Q: The target is bleomycin resistance protein: MRFKAGLVVPVLRVFDLVKAHEFYVGYLGFTVDWEHRFDGEGPVYQQVSRGSLVLHLSEHHGDGTPGTLVYVYAKGVRDLHAELAGKDYPYLNPGIGPSAGAESGGACLELRDPFGNTLRIDERED

The starting minibinder is: MSFEEAKELFVRLIREKFPKDKVEIVREEEDRVALRLKKRGFTFYFLLRPEGPQVAVFSPRGRFLALEEVEGAEPDDIREAVEQAAEMVYEYAS

Predicted structure:
């Protein structure tokens, strides 16, 4: 079989699960799909998702590097921006800018989590 | 096949692959089931997503080992996912 990649899942380092959930679940509307903790204690490793956007959040030392940028192609970025503007997340009020790669009318939204990881969500118009 | 049927098949096949282990259902919801091999210590998360089912595998010490995508929820797809997860368990112990 010729090489063909499937789902790519960024693994992001997090240092505080409460703050991570405030950002990813409360603010960004992700769902926690599962979480795993050795023997009920220790670092958490979890999957969060919103639609087809799937991320792993890890408290494990050695997973990910703080300051990671994840570039995401998406649709509905202006709707997402409006949704976020209506929420009570006190640490961000992101603006919306032009798409980096769109020929016409695209939008880009940049979201930085409490740990320095960044989601750059770029709307590509067809 | 329905997701309930796929969950049931996944559980049955994991039990068949590890007949000398006690397979514990540690979480079950409408769209997911989590299984633990009590003796070997591995954990499997079977989750239905819009893109198809997934299986996540964790080592006895709690490390993420793999995320297997299941192309569909037909019996042969579930059997393949179980075979891959079982192979990972045996290779880990080598």
């Amino acid at each position: 079989m010729r090489f063909k990649a499937g789902l790519v899942v960024p693994v992001l380092r997090v240092f505080d699960l409460v703050k991570a959930h405030e950002f990813y679940v409360g603010y960004l509307g992700f769902t926690v799909d599962w979480e795993h903790r050795f023997d009920g204690e220790g670092p958490v490793y979890q999957q969060v998702s919103r639609g087809s956007l799937v991320l792993h959040l890890s408290e494990h030392h050695g997973d990910g590097t703080p300051g990671t940028l994840v570039y995401v192609y998406a649709k509905g970025v202006r709707d997402l921006h409006a949704e976020l503007a209506g929420k009570d997340y006190p640490y961000l009020n992101p603006g919306i800018g032009p798409s980096a790669g769109a020929e016409s009318g695209g939008a880009c939204l940049e979201l930085r989590d409490p740990f320095g990881n960044t989601l750059r969500i770029d709307e590509r118009e067809d | 096949m329905s997701f309930e049927e796929a969950k049931e098949l996944f559980v049955r096949l994991i039990r068949e692959k590890f007949p000398k282990d006690k397979v514990e259902i540690v979480r079950e919801e409408e769209d997911r089931v989590a299984l633990r091999l009590k003796k070997r210590g591995f954990t499997f998360y079977f989750l239905l997503r819009p893109e198809g089912p997934q299986v996540a595998v964790f080592s006895p010490r709690g490390r993420f080992l793999a995320l297997e995508e299941v192309e569909g929820a037909e019996p042969d797809d579930i059997r393949e996912a179980v075979e891959q997860a079982a192979e990972m368990v045996y290779e880990y112990a080598s």

How does it sit on the target?

A: The structures and outcomes here all come from computational predictions, not measurements. The binder lays its sheet against the target's strands. Binder Y45, A56, F58 and F64 surround target W34, while binder T43, Y45 and F58 meet target H36. Binder Q54 hydrogen-bonds to target Q47, and binder R32 to the backbone of target V32 and D33.

Q: What would you expect P60→E/R63→K to do to binding strength?

A: Probably weaken it greatly. Originally, binder P60 grazes target F38, and binder R63 rests on target H60 and forms a salt bridge with target D63. The mutant has no reliable placement. A looser loop or lysine's shorter reach could be responsible.

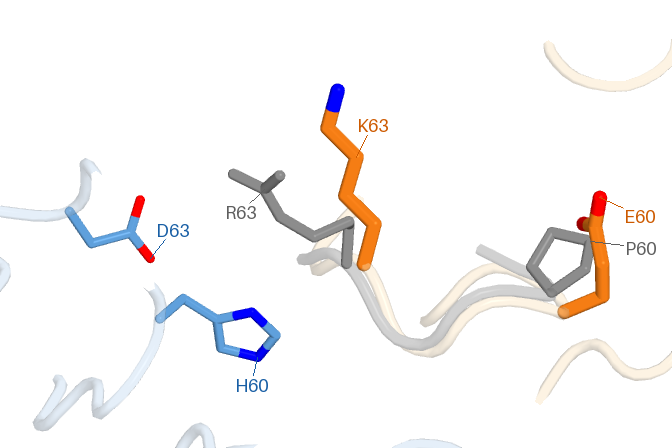
P60→E/R63→K near target H60 and D63, with old side chains gray, new ones orange and target residues blue. Here and below, any dashes link polar atoms that lie close in one sampled model; only those that persist from model to model count as bonds in the text.

Q: Is Y45→L/E51→S expected to raise or lower affinity?

A: It is expected to lower it. Binder Y45 packs against target W34 and H36, hydrogen-bonding to H36 and the E35 backbone. Leucine keeps only the W34 contact, and nearby packing thins, although binder R49 gains a hydrogen bond to target S49. Binder position 51 loses a faint touch on target S52. The missing ring and hydroxyl plausibly matter, but the mutations are not separated.

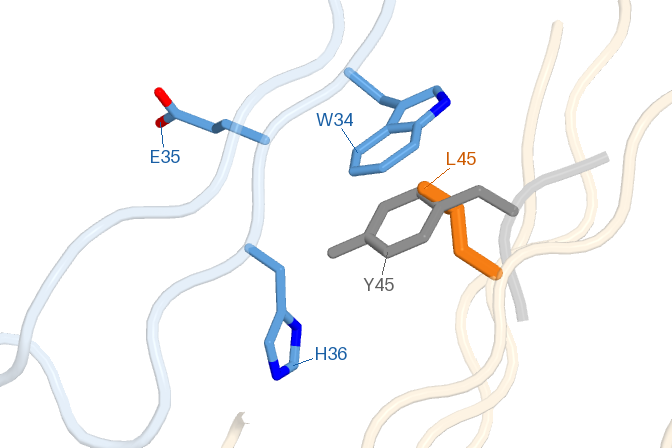
Y45→L beside target W34, E35 and H36.

Q: Could P60→F give the binder a tighter hold?

A: No, a looser hold is predicted. Proline only brushes target F38, and with phenylalanine the binder's position becomes uncertain. Proline's rigidity may serve this loop better than a larger side chain.

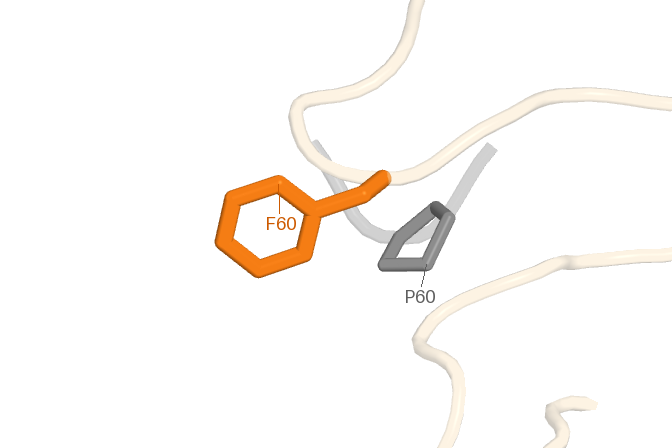
P60→F, with no target residue close enough to draw.

Q: Does L67→A enhance binding?

A: No, it sharply reduces predicted binding. On the binder's fifth strand, L67 lightly touches target L7, V9, W34, Q47 and H56. With alanine, no dependable pose emerges, suggesting that these light contacts together fill useful space.

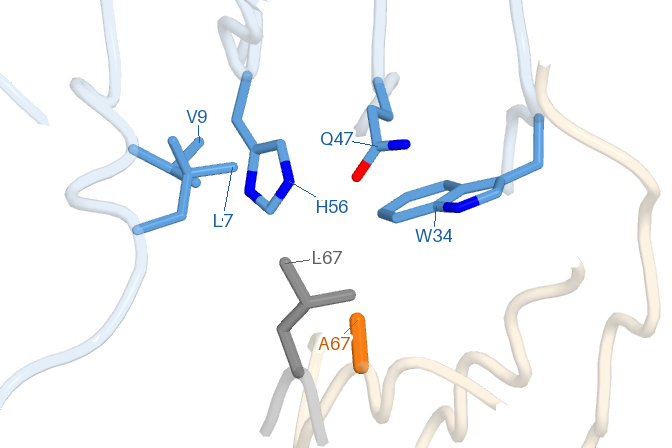
L67→A among target L7, V9, W34, Q47 and H56.

Q: What should Q54→K do to binding, if anything?

A: Probably weaken it severely. Glutamine on the binder's fourth strand hydrogen-bonds to target Q47, whereas the lysine mutant finds no convincing fit. Lysine cannot accept a hydrogen bond and brings a charge that may be unwelcome here.

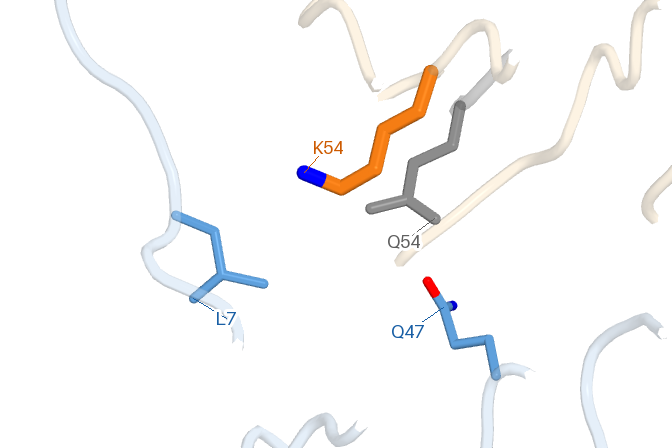
Q54→K near target L7 and Q47.

Q: Is R61→N/E69→D expected to enhance or reduce affinity?

A: It is expected to reduce it greatly. Binder loop residue R61 skims target F38, and binder E69, on the fifth strand, lies against target L7. The mutant cannot be placed with confidence. Aspartate may be too short for that packing, though either mutation could contribute.

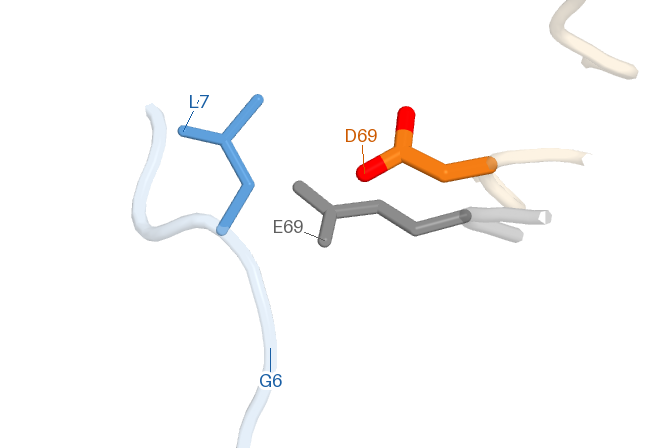
E69→D near target G6 and L7.

Q: Could L47→I/E51→Y tighten the hold?

A: No, the modelled hold is far looser. On the binder's third strand, L47 leans on target D33, while binder E51 just reaches target S52. No clear arrangement survives. Isoleucine's branching near the backbone or tyrosine's bulk might disturb the fit.

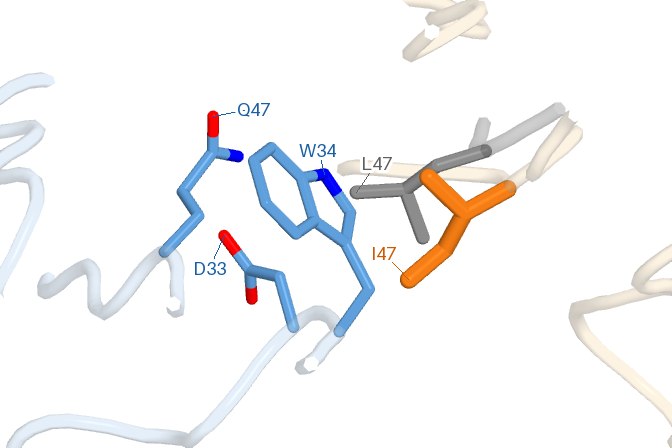
L47→I near target D33, W34 and Q47.

Q: Does L47→M improve binding?

A: No, predicted binding falls. Leucine's contact with target D33 gives way to an uncertain pose. Methionine is also hydrophobic, so shape seems to matter here.

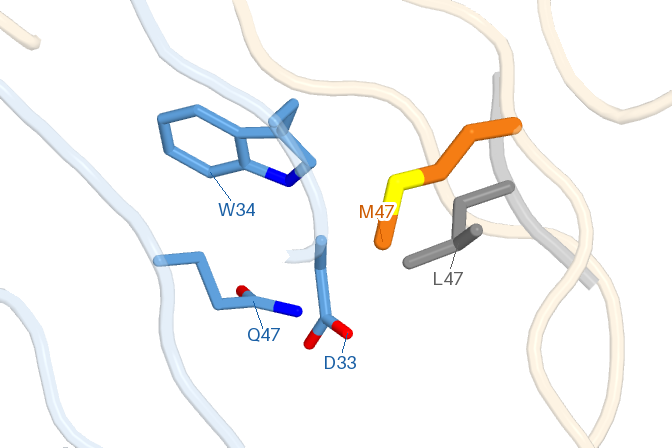
L47→M near target D33, W34 and Q47.

Q: What would you expect from L67→A/E69→D?

A: Probably much weaker binding. Both original binder residues touch target L7, and shortening them leaves no trustworthy pose. L67→A is already very damaging alone, so this says little about aspartate.

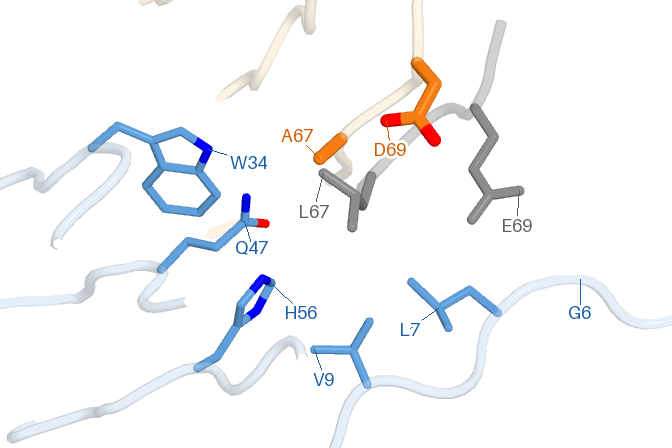
L67→A/E69→D with target G6, L7, V9, W34, Q47 and H56.

Q: Is L67→I expected to raise or lower affinity?

A: It is expected to lower it. Isoleucine grazes the same target residues as leucine. Binder R36 even gains a salt bridge to target D39, and binder Q54 a hydrogen bond to target W34. The contacts do not explain the decline.

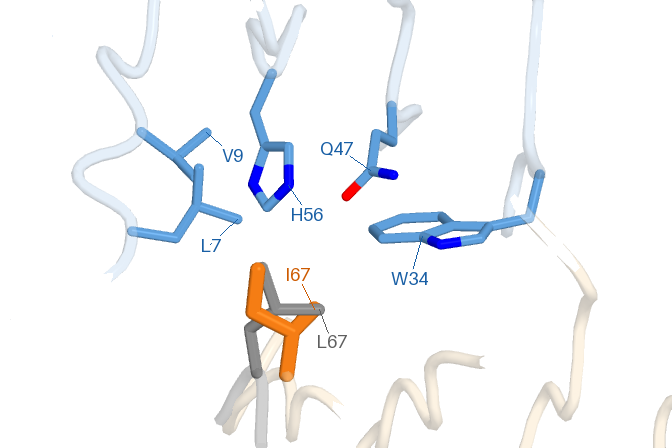
L67→I among target L7, V9, W34, Q47 and H56.

Q: Could M88→L/Y90→R give a tighter hold?

A: Yes, a tighter hold is predicted, and this becomes the best design so far, with both mutations carried forward. Both sit in the binder's second helix, without lasting target contact before or after. A salt bridge appears between binder R36 and target D39, but it also appears with L67→I, so it is not a sufficient explanation. The effect is presumably indirect, and neither mutation can be credited alone.

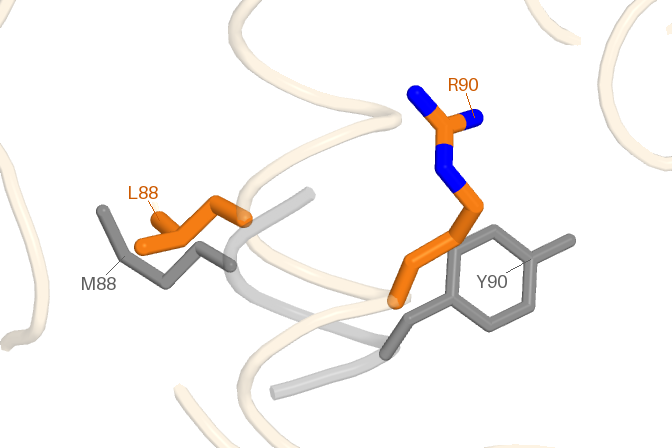
M88→L/Y90→R, with no target residue close enough to draw.

Q: Does adding L67→M enhance binding?

A: No, computed binding drops far below that of the best design so far. Leucine's light contacts around target W34 give way to an unsettled pose. With alanine and isoleucine also faring worse, the site appears to prefer leucine's particular shape.

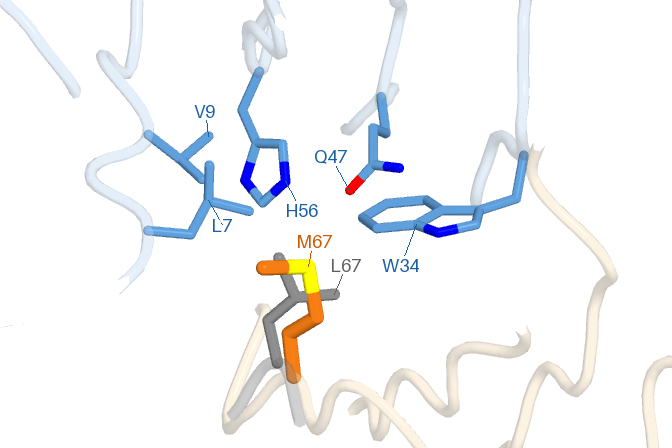
L67→M among target L7, V9, W34, Q47 and H56.

Q: What might I78→L do to binding strength?

A: Probably weaken it greatly. Neither residue at this position in the binder's second helix stays in touch with the target. Binder R32 loses its hydrogen bond to the target V32 backbone, while binder R63 gains one to the target H61 backbone. Altered internal packing may shift the binding face, but these changes hardly explain so large a loss.

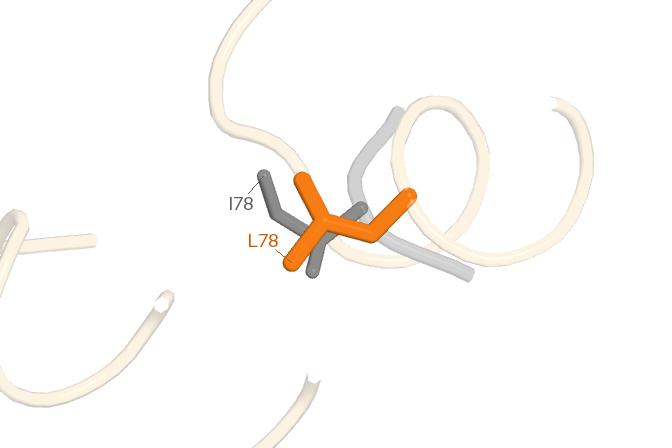
I78→L, with no target residue close enough to draw.

Q: Is P53→A expected to enhance or reduce affinity?

A: It is expected to enhance it greatly, and the mutation joins the best design so far. Neither residue, on the binder's fourth strand, makes persistent target contact. However, binder R32 trades its hydrogen bonds with the target's V32 and D33 backbone for packing on target T31, a salt bridge with D33 and a hydrogen bond to S49. Binder R36 loses its bridge to target D39. Alanine restores a backbone NH and removes proline's constraint, which may let the sheet settle better.

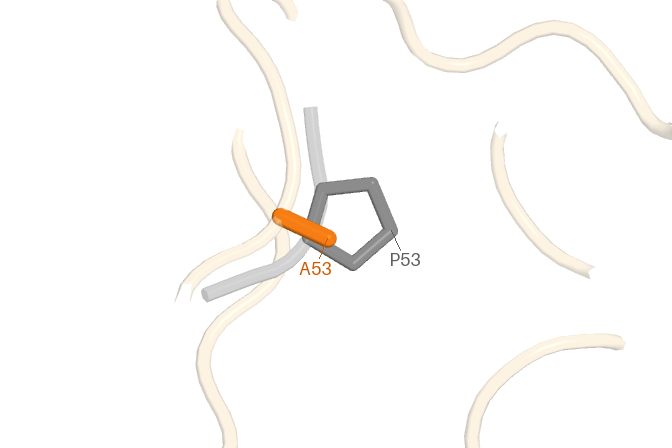
P53→A, with no target residue close enough to draw.

Q: Could F64→E/E69→I tighten that design's hold?

A: No, a far looser hold is predicted. Binder loop residue F64 nestles against target Y45 and H56, and binder E69 against target L7. The mutant has no reliable placement. Putting a charge against those rings is plausibly costly, though isoleucine may also contribute.

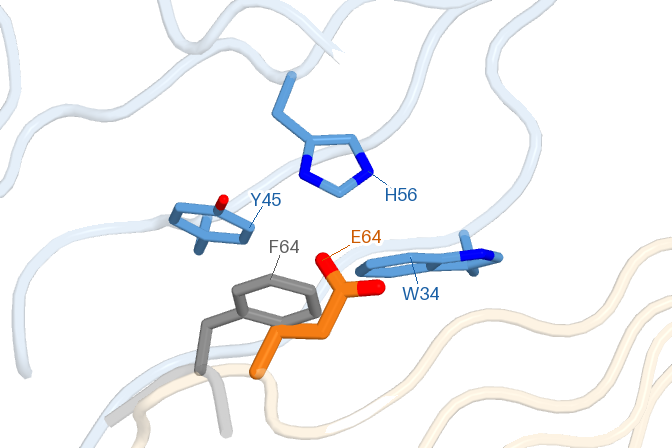
F64→E near target W34, Y45 and H56.

Q: Does E69→A enhance binding?

A: No, it greatly reduces predicted binding. Alanine only skims target L7, where glutamate packs against it. Binder R32 also reverts to its backbone hydrogen bonds, giving up target T31, S49 and the D33 salt bridge. Glutamate's length may help keep the whole binder aligned.

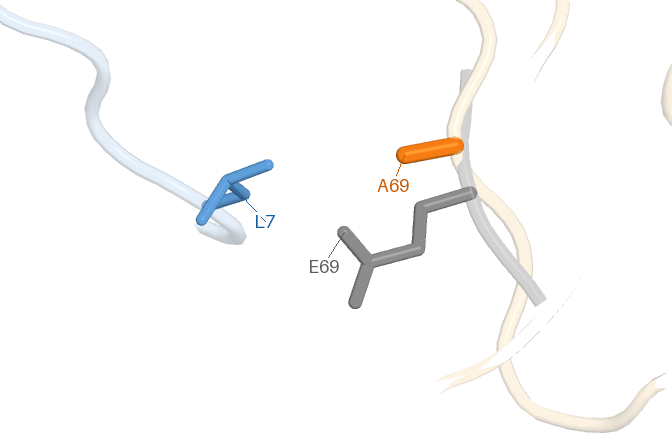
E69→A beside target L7.

Q: Which design is best overall?

A: The one carrying P53→A/M88→L/Y90→R, which has a confidently modelled interface and is predicted to bind far better than the start: MSFEEAKELFVRLIREKFPKDKVEIVREEEDRVALRLKKRGFTFYFLLRPEGAQVAVFSPRGRFLALEEVEGAEPDDIREAVEQAAELVREYAS

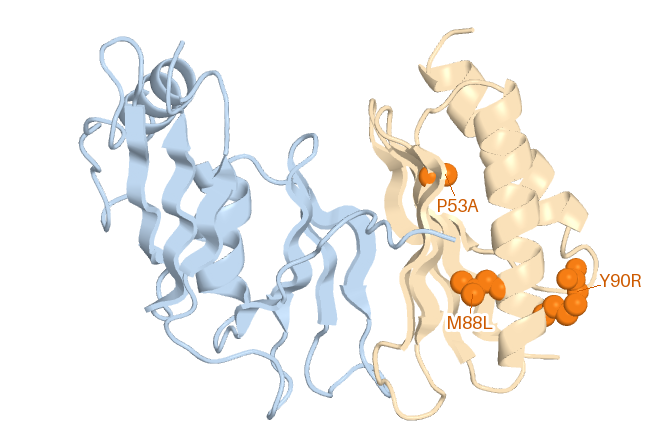
The final complex, with the target pale blue, the binder pale orange and the side chains of P53→A/M88→L/Y90→R as orange spheres.

Q: What does this target want from a binder?

A: The predictions favor a sheet and adjoining loop that present aromatic side chains, binder Y45, F58 and F64, to the target's W34, H36, Y45 and H56. Around these they favor leucines at binder positions 47 and 67, glutamine at 54 facing target Q47, and a long glutamate at 69 against target L7. Binder R32 supplies a positive partner for target D33, although its role, like that of F58, is inferred from contacts alone.

Away from direct contact, they favor alanine over proline at binder position 53, the L88/R90 pair, and keeping I78. They argue against replacing the binder's loop proline at 60, putting lysine at 54, shortening 67 or 69, and treating similar hydrophobic side chains as interchangeable.